A minibinder against a sigma-70 region 2 domain protein

The surface this binder covers is mostly helical, and it combines a group of arginines, a patch of aromatic and aliphatic side chains, and an acidic stretch. It belongs to an RNA polymerase sigma-70 region 2 domain-containing protein from Planctomycetota. Nothing here has been measured: every structure and every effect on binding is a prediction.

Target sequence: MDTPEGVNVAWKMYSECARDSPERQQLRNRLMERYREVVRYTAERMHKRLPAEVDVDDLTSAGLFGLMDAINSFDLSRNVKFETYCAQRIRGAIFDELRAMDWVPRLVRSRTATMDRAKKAIEMAHGQKATEDEVAERLQMNPDDFEKLNRDSRPVELSV

Starting binder, 81 residues: SNNPNGFSKSLFKSIFKIAARRAGVEGDYDELFEEFWELNEELLERLSEFSVYDSAEAHIVMVLFRVMFEDFVEMLEREAQ

A model of the two together, with the target as the first chain:
């Protein structure tokens, strides 16, 4: 199963098995092992932008349930690669885990107030609400970079 | 989504265009965004309910957006070969 051709054979065999058969369960386990590194990779990419207090192993565990759901629900007749399909399920499962976690207070202590001040500063500088382009720019600014800018620079004026 | 403080599709489009410019993505950004949206619509609609003005919620949305965007760019690069 380590080759693309071997994976395709495993998927065909899996789709042909009776739903409750031992053969289907064995093939599911092999598919889980084949794609497990995708889950870890996704969890790690998300984790690097989260507070260090968030445990990447918790995200990986949640993503594995998403992978299992993807394997159970994938239909080979679809015109989409499994890798694309499962990425959505993995991300959704990790998102659900993040929603259930109590990490928001940690984010508030470290960065949330700085981002709120940045948003309000843009709105005060304009005398009205920020445009979507201005909001989009600020959402993509690193909070540490923004805080440094405010300490070392004049107030930002945004063009309309 | 009906959250007036949420991440609208047009806001996601603005976010996408900034990210695409920074990544040096070539092509028609309006067409590319619609493709990106179609591929990720279910999750993006769930994310649209989160408040732009709550920094913790916005941070979560942007973490997921960046992973979806990175995967999309990688897909485009494979298709160009």
């Amino acid at each position: 199963m380590d080759t693309p051709e071997g994976v395709n054979v495993a998927w065909k065999m899996y789709s042909e098995c009776a739903r409750d058969s031992p053969e289907r369960q064995q093939l599911r386990n092999r598919l889980m092992e084949r794609y497990r590194e995708v889950v870890r990779y996704t969890a790690e990419r998300m984790h690097k932008r989260l507070p260090a207090e968030v445990d990447v192993d918790d995200l990986t565990s949640a993503g594995l349930f998403g992978l299992m759901d993807a394997i159970n629900s994938f239909d080979l007749s679809r015109n989409v690669k499994f890798e694309t399909y499962c990425a959505q399920r993995i991300r959704g499962a990790i998102f659900d885990e993040l929603r259930a976690m109590d990490w928001v207070p940690r984010l508030v202590r470290s960065r949330t107030a700085t981002m709120d001040r940045a948003k309000k500063a843009i709105e005060m500088a304009h005398g009205q609400k920020a445009t979507e382009d201005e909001v989009a720019e600020r959402l993509q600014m690193n909070p540490d970079d923004f805080e440094k800018l405010n300490r070392d620079s004049r107030p930002v004026e945004l063009s309309v | 989504s009906n959250n007036p403080n949420g991440f609208s599709k047009s806001l996601f489009k603005s976010i996408f265009k900034i990210a695409a410019r920074r990544a040096g993505v070539e092509g028609d950004y309006d067409e590319l965004f619609e493709e990106f949206w179609e591929l990720n619509e279910e999750l993006l609609e769930r994310l649209s309910e989160f408040s732009v003005y709550d920094s913790a919620e916005a941070h979560i949305v942007m973490v997921l957006f960046r992973v979806m965007f990175e995967d999309f760019v990688e897909m485009l690069e494979r298709e160009a070969q």

The binder starts out with three helices at the interface. The first lies along target residues Glu132 to Gln140, and the second crosses the target's Arg91 and Phe95. The third brings hydrophobic side chains to the target's Met46, Phe95 and Trp103, and carboxylates to its Arg45, Arg49 and Arg91. Each mutant is built on the running best and compared with it.

With Y53W and E70S installed, the design is predicted to be a far inferior binder. Its loop residue Tyr53 lay against target Lys119, and Glu70 in helix 3 formed salt bridges with target Arg45 and Arg49. Serine cannot supply that charge, and tryptophan needs more room, but the mutant has no reliable placement from which to judge either effect.

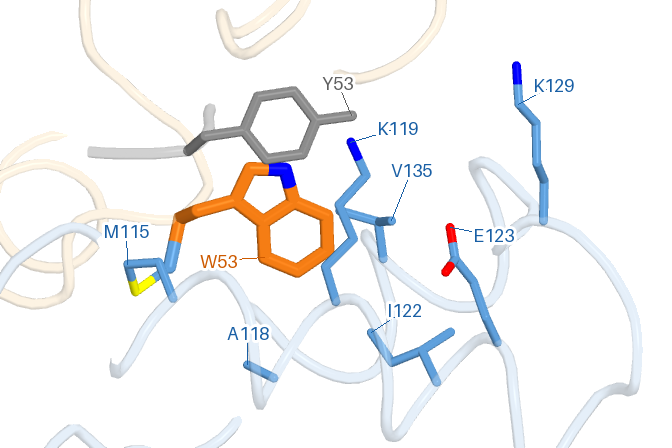
Y53W near target Met115, Lys119 and Glu123, with the old side chain gray, the new one orange and target residues blue. These views use one predicted model apiece and draw its polar contacts as dashes; a bond that most other predictions lack is treated as absent in the text.

Introduced into the binder, A19Y and H59S give a predicted affinity that is compromised. In helix 1, Tyr19 hydrogen-bonds to target Gln140, which alanine only grazed, but binder Ile15 loses its hold on target Leu139 and Gln140. In helix 3, His59 bonded to the backbone of target Arg49 and touched Leu107, whereas serine makes no lasting contact. The losses seem to outweigh the new bond.

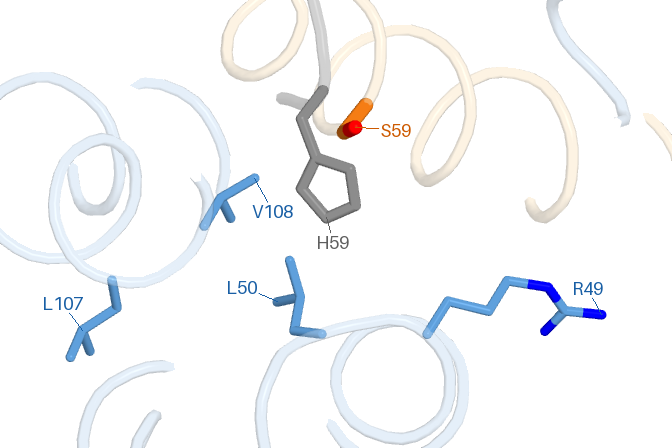
H59S beside target Arg49, Leu50, Leu107 and Val108.

Relative to the running best, S8L and S55A make the modelled interaction much weaker, with no dependable binding geometry. Both remove a hydroxyl from a residue hydrogen-bonded to a target acid: Ser8, in the loop before helix 1, to Glu132, and Ser55, in helix 3, to Asp116. Small polar groups may suit these carboxylates better than hydrocarbon does.

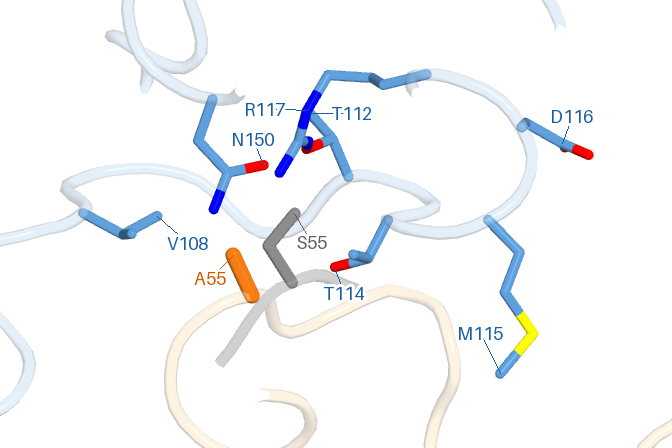
S55A beside target Thr112, Met115 and Asp116.

Next come I18Q and L43M, and predicted binding improves. In helix 1, Ile18 simply rested against target Ala136, Glu137 and Gln140. Glutamine still touches the first two and adds hydrogen bonds to Gln140 and the backbone of Asp133 and Glu137, so an amide looks well matched to this polar site. In helix 2, Met43 lies against target Phe95, a natural partner for a flexible thioether, where leucine met Arg91. Binder Asp54 also gains a salt bridge to target Arg109, while Ile15 and Phe50 shed some contacts. Both substitutions are carried forward in the new running best.

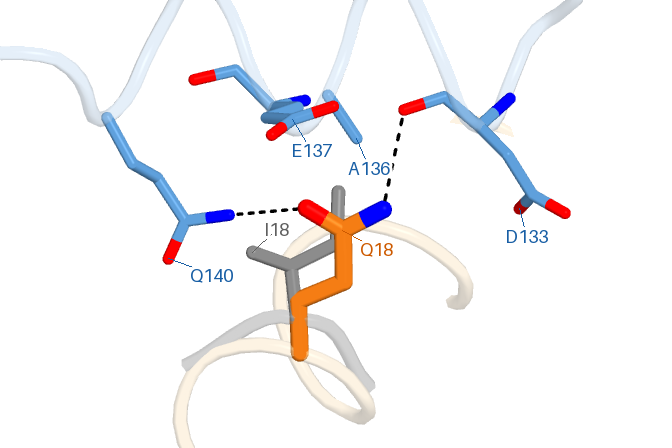
I18Q beside target Asp133, Ala136, Glu137 and Gln140.

Once L11E and R46Q are in the sequence, expected affinity is far lower, and the complex cannot be modelled with confidence. Leu11 in helix 1 sat among target Glu132, Val135, Ala136 and Leu139, where a glutamate would face both hydrocarbon and like charge. Arg46 in helix 2 leaned on target Phe95 and, despite nearby Arg99, formed a salt bridge with Asp96 that glutamine cannot reproduce.

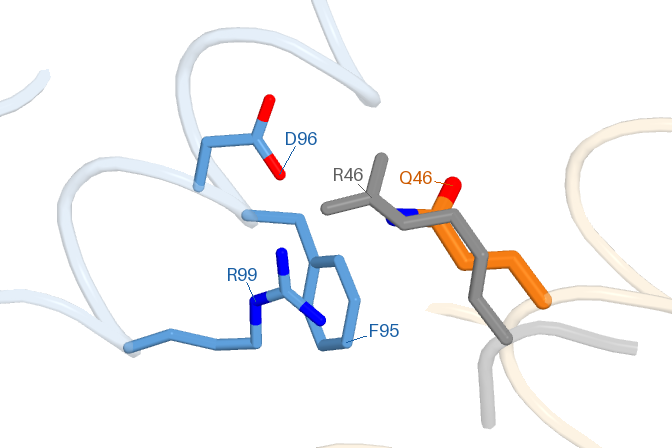
R46Q beside target Phe95, Asp96 and Arg99.

As for Y53F and H59Y, predicted binding goes down sharply. Binder residue 53 only brushes the target before and after. Tyr59 keeps the histidine's hydrogen bond to the backbone of target Arg49, and trades contact with Val108 for Trp103. These modest changes do not explain so large a drop.

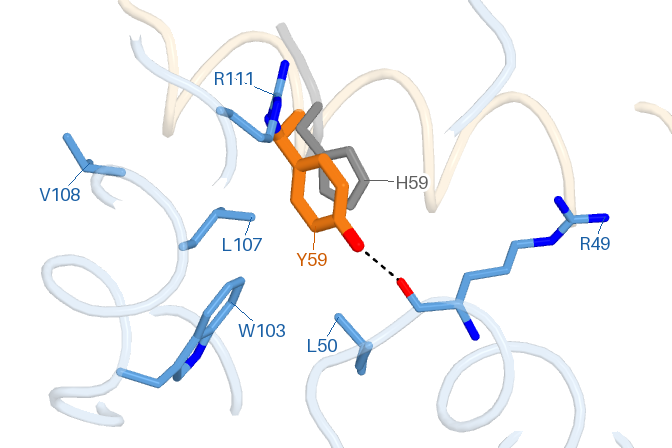
H59Y among target Arg49, Trp103, Leu107 and Val108.

With L11M and R66I installed, the model gives an inferior binder. Ile66 in helix 3 still touches target Arg49 and removes the like-charge pairing, which ought to help. Met11, however, fails to keep leucine's contacts around target Val135 and Leu139, and binder Gln18 loses its backbone hydrogen bonds to the target. A loosened helix 1 is the likelier cause.

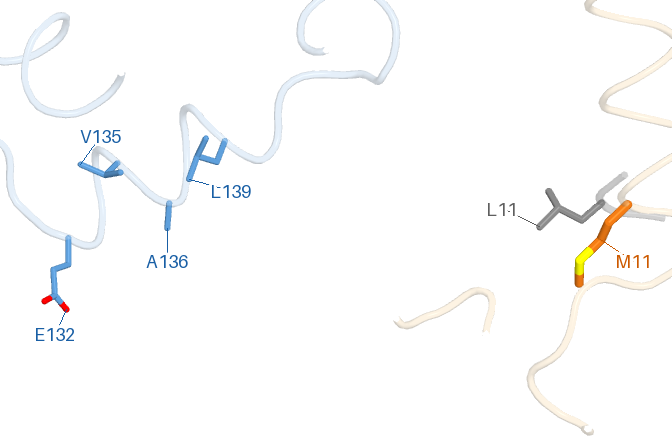
L11M beside target Glu132, Val135, Ala136 and Leu139.

Introduced together, E70N and D71E leave predicted affinity severely compromised and the binder's position uncertain. In helix 3, Glu70 paired with target Arg45, and Asp71 with both Arg45 and Arg91. One substitution removes a charge and the other moves a charge outward by a methylene, so both the number and the reach of these carboxylates may matter.

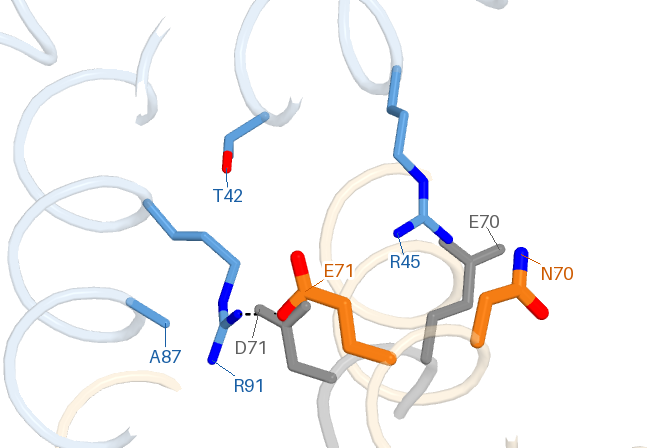
D71E and E70N near target Thr42, Arg45 and Arg91.

Against the running best, Q18N and M68Q make the computed interaction far weaker, and no trustworthy complex emerges. Asparagine keeps the amide at binder position 18 but may be too short for glutamine's hydrogen bonds along target Asp133 to Gln140. In helix 3, Met68 lay against target Arg91, and glutamine offers a less hydrophobic surface there.

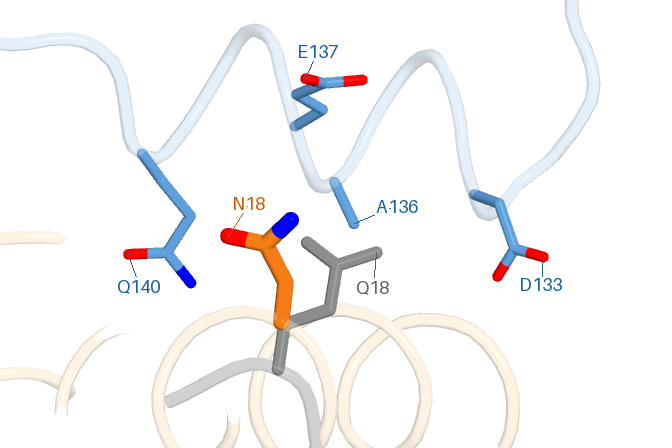
Q18N beside target Asp133, Glu137 and Gln140.

In the case of R46Y and D54Y, predicted binding worsens greatly, and the docking is unresolved. Each puts a bulky neutral ring in place of a salt-bridging residue: binder Arg46 paired with target Asp96, and the loop residue Asp54 with target Arg109. Losing charge complementarity is a plausible cause, though the two effects cannot be separated.

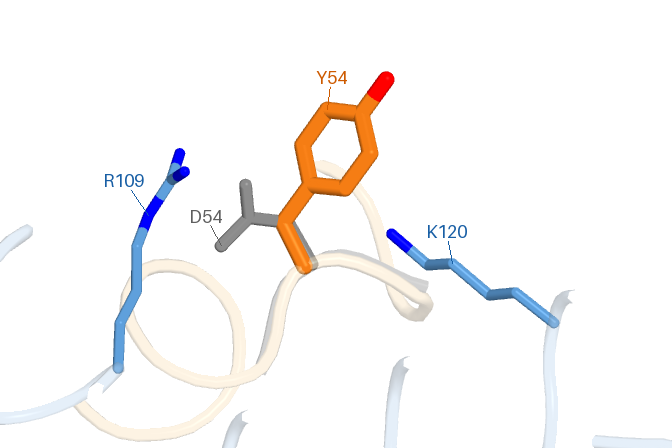
D54Y laid onto the earlier design's pose, near target Arg109 and Lys120.

Once L47V and E70D are present, modelled affinity is much lower. In helix 2, Val47 touches target Phe95 as leucine did, while Asp70 pairs with target Arg49 instead of Arg45. Binder Arg46 comes away from Phe95, and binder Glu74 loses its hydrogen bond to target Tyr41, although other contacts appear. The shorter side chains may reseat the binder, but the contacts only partly account for the drop.

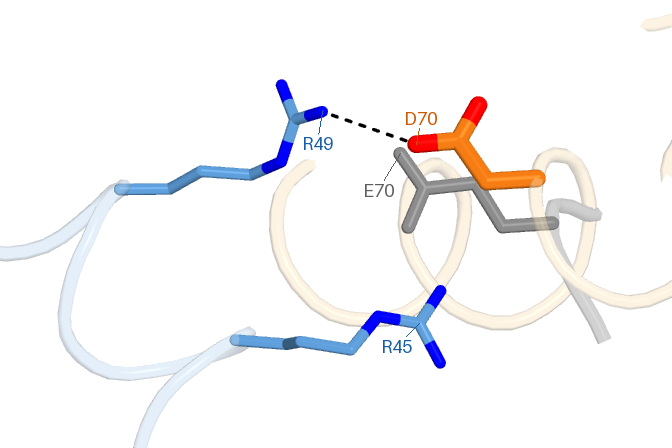
E70D beside target Arg45 and Arg49.

For Y53F with R66K, expected binding goes down. Binder Phe53 stays at the fringe, just reaching target Asp116. Lys66 lies against target Arg49 as arginine did and is still positive. The one contact lost elsewhere is between binder His59 and target Val108, which is little to explain the result.

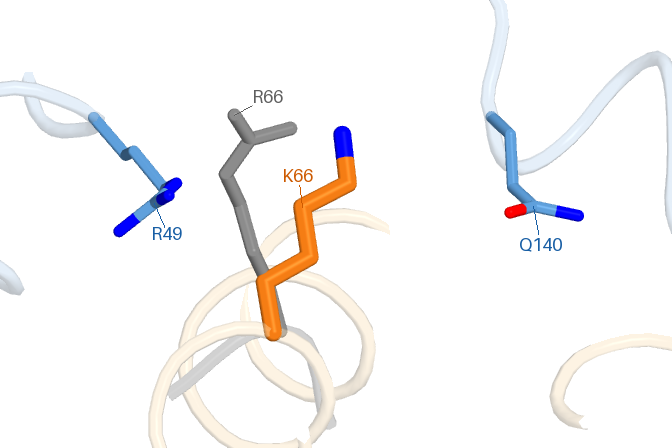
R66K near target Arg49 and Gln140.

With D71Y and E74D installed, the prediction is a much poorer binder that finds no convincing position on the target. Tyrosine cannot replace the salt bridges from binder Asp71 to target Arg45 and Arg91. Further along helix 3, aspartate may fall short of target Tyr41, to which Glu74 hydrogen-bonded.

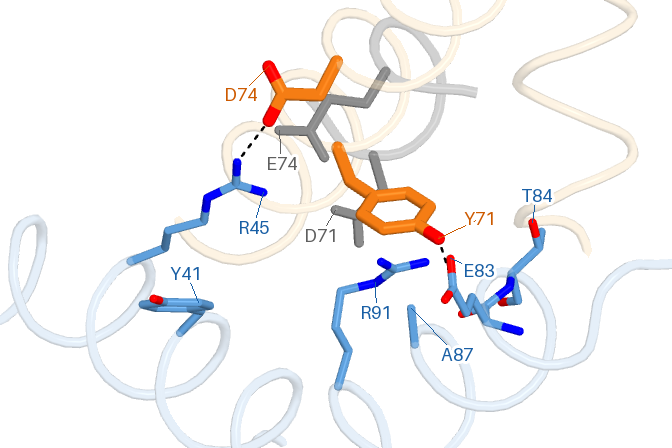
D71Y and E74D near target Tyr41, Arg45 and Arg91.

Introduced into the binder, A19T and A56L give a computed affinity that is badly compromised. Thr19 gains a hydrogen bond to target Gln140. In helix 3, Ala56 fitted against target Pro105, Val108 and Arg109, whereas leucine meets Trp103, Val104 and Leu107. Its bulk may displace this end of the helix, since binder Asp54 and Ser55 lose their links to target Arg109 and Asp116.

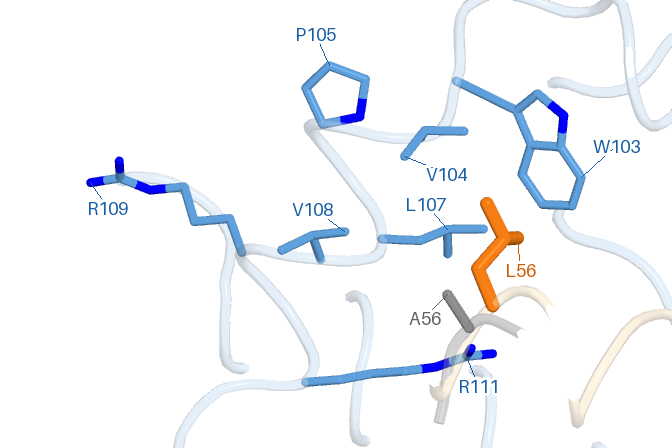
A56L among target Trp103, Val104, Pro105, Leu107, Val108 and Arg109.

Compared with the running best, M43Y and E74F make the predicted interaction far weaker, leaving the binding mode undefined. A rigid ring may not fit where binder Met43 adapted to target Phe95, and phenylalanine cannot keep the hydrogen bond from binder Glu74 to target Tyr41.

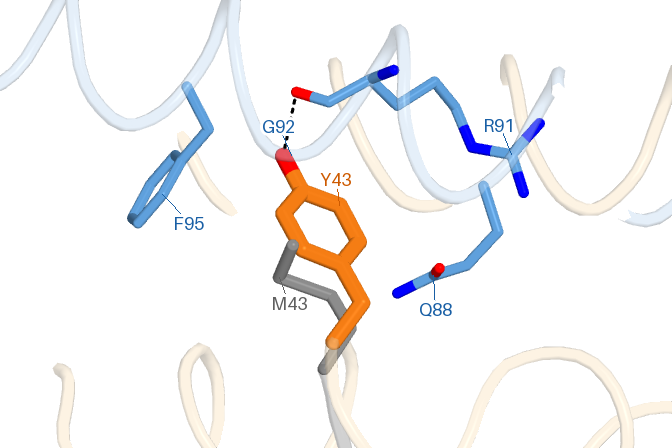
M43Y beside target Gln88, Arg91, Gly92 and Phe95.

The next pair is L64F and R66S, and modelled binding improves. In helix 3, Leu64 touched target Met46 and Phe95. Phenylalanine keeps both and also reaches Ile94 and Leu98, apparently filling the hydrophobic patch more completely. Ser66 still touches target Arg49 without opposing its charge, and binder Val63 picks up target Leu50. Binder Asp54 and Ser55 lose their bonds to target Arg109 and Asp116, so those links appear dispensable here. Both substitutions join the running best, and they share the credit.

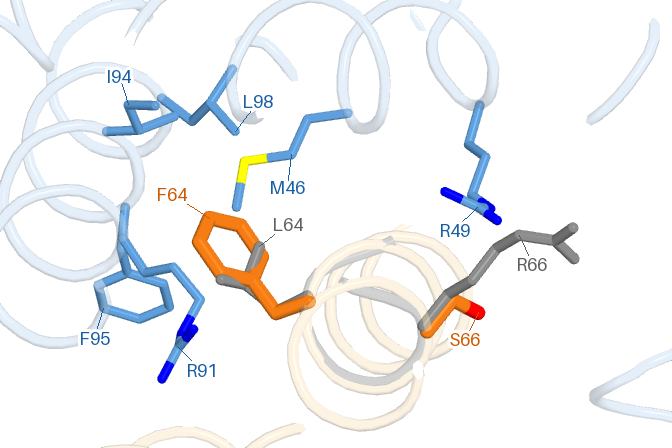
L64F and R66S among target Met46, Arg49, Ile94, Phe95 and Leu98.

Once Q18I and F64L restore two starting residues, predicted affinity is lower. Binder Ile18 keeps nonpolar contact but gives up glutamine's hydrogen bonds, and Leu64 touches target Arg91 while no longer reaching Ile94 or Leu98. Because Met43 and Ser66 remain, this supports Gln18 and Phe64 as a useful pair without dividing the benefit between them.

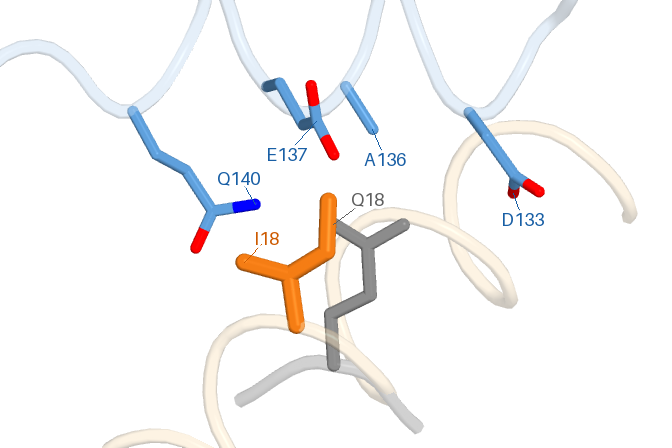
Q18I beside target Asp133, Ala136, Glu137 and Gln140.

As for Y53F and I60E, computed binding goes down. Binder Phe53 now rests against target Lys119, a firmer contact than tyrosine made. In helix 3, however, Ile60 lay against target Trp103, while glutamate only skims Phe95, Leu98 and Arg99 and forms no salt bridge. A charge probably suits this hydrophobic spot poorly.

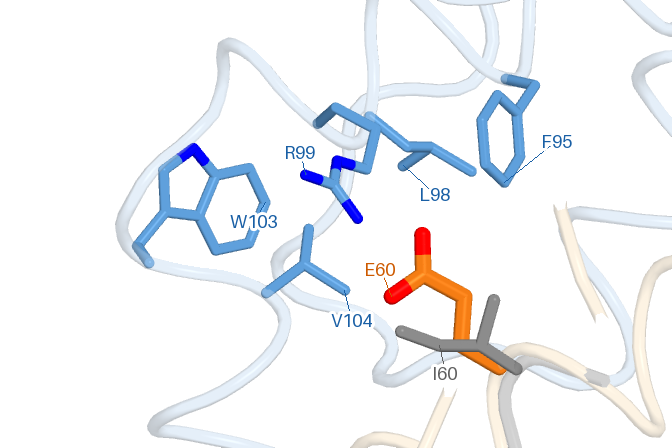
I60E near target Phe95, Leu98, Arg99 and Trp103.

The best design overall carries I18Q, L43M, L64F and R66S. It is predicted to bind far better than the start, with a confidently modelled interface.

Final sequence: SNNPNGFSKSLFKSIFKQAARRAGVEGDYDELFEEFWELNEEMLERLSEFSVYDSAEAHIVMVFFSVMFEDFVEMLEREAQ

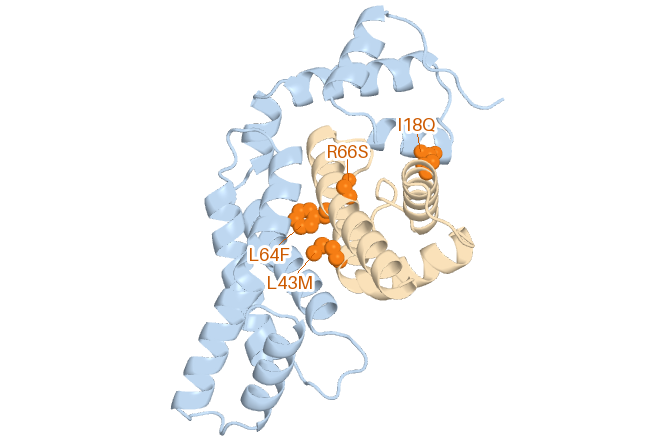
The final complex, with the target pale blue, the binder pale orange and the side chains that differ from the start as orange spheres.

The predictions favor a hydrophobic center on the binder, with the caution that every substitution was tested alongside another. That means an aromatic ring at 64 against target Met46, Ile94, Phe95 and Leu98, methionine at 43 and leucine at 47 against Phe95, and isoleucine at 60 against Trp103. Close by, they favor a small residue at binder position 56 and histidine at 59. On helix 1, they favor leucine at 11 for target Val135 and Ala136, glutamine at 18 for the polar stretch from Asp133 to Gln140, and serine at 8 for Glu132.

Around that center, the predictions favor matched charges of the right length: binder Glu70 and Asp71 for the target's arginines, Glu74 for its Tyr41, Arg46 for its Asp96, and a small neutral residue at 66 beside its Arg49. They argue against removing or resizing those three acids, placing charge at binder positions 11 or 60, and crowding positions 43 or 56 with larger side chains.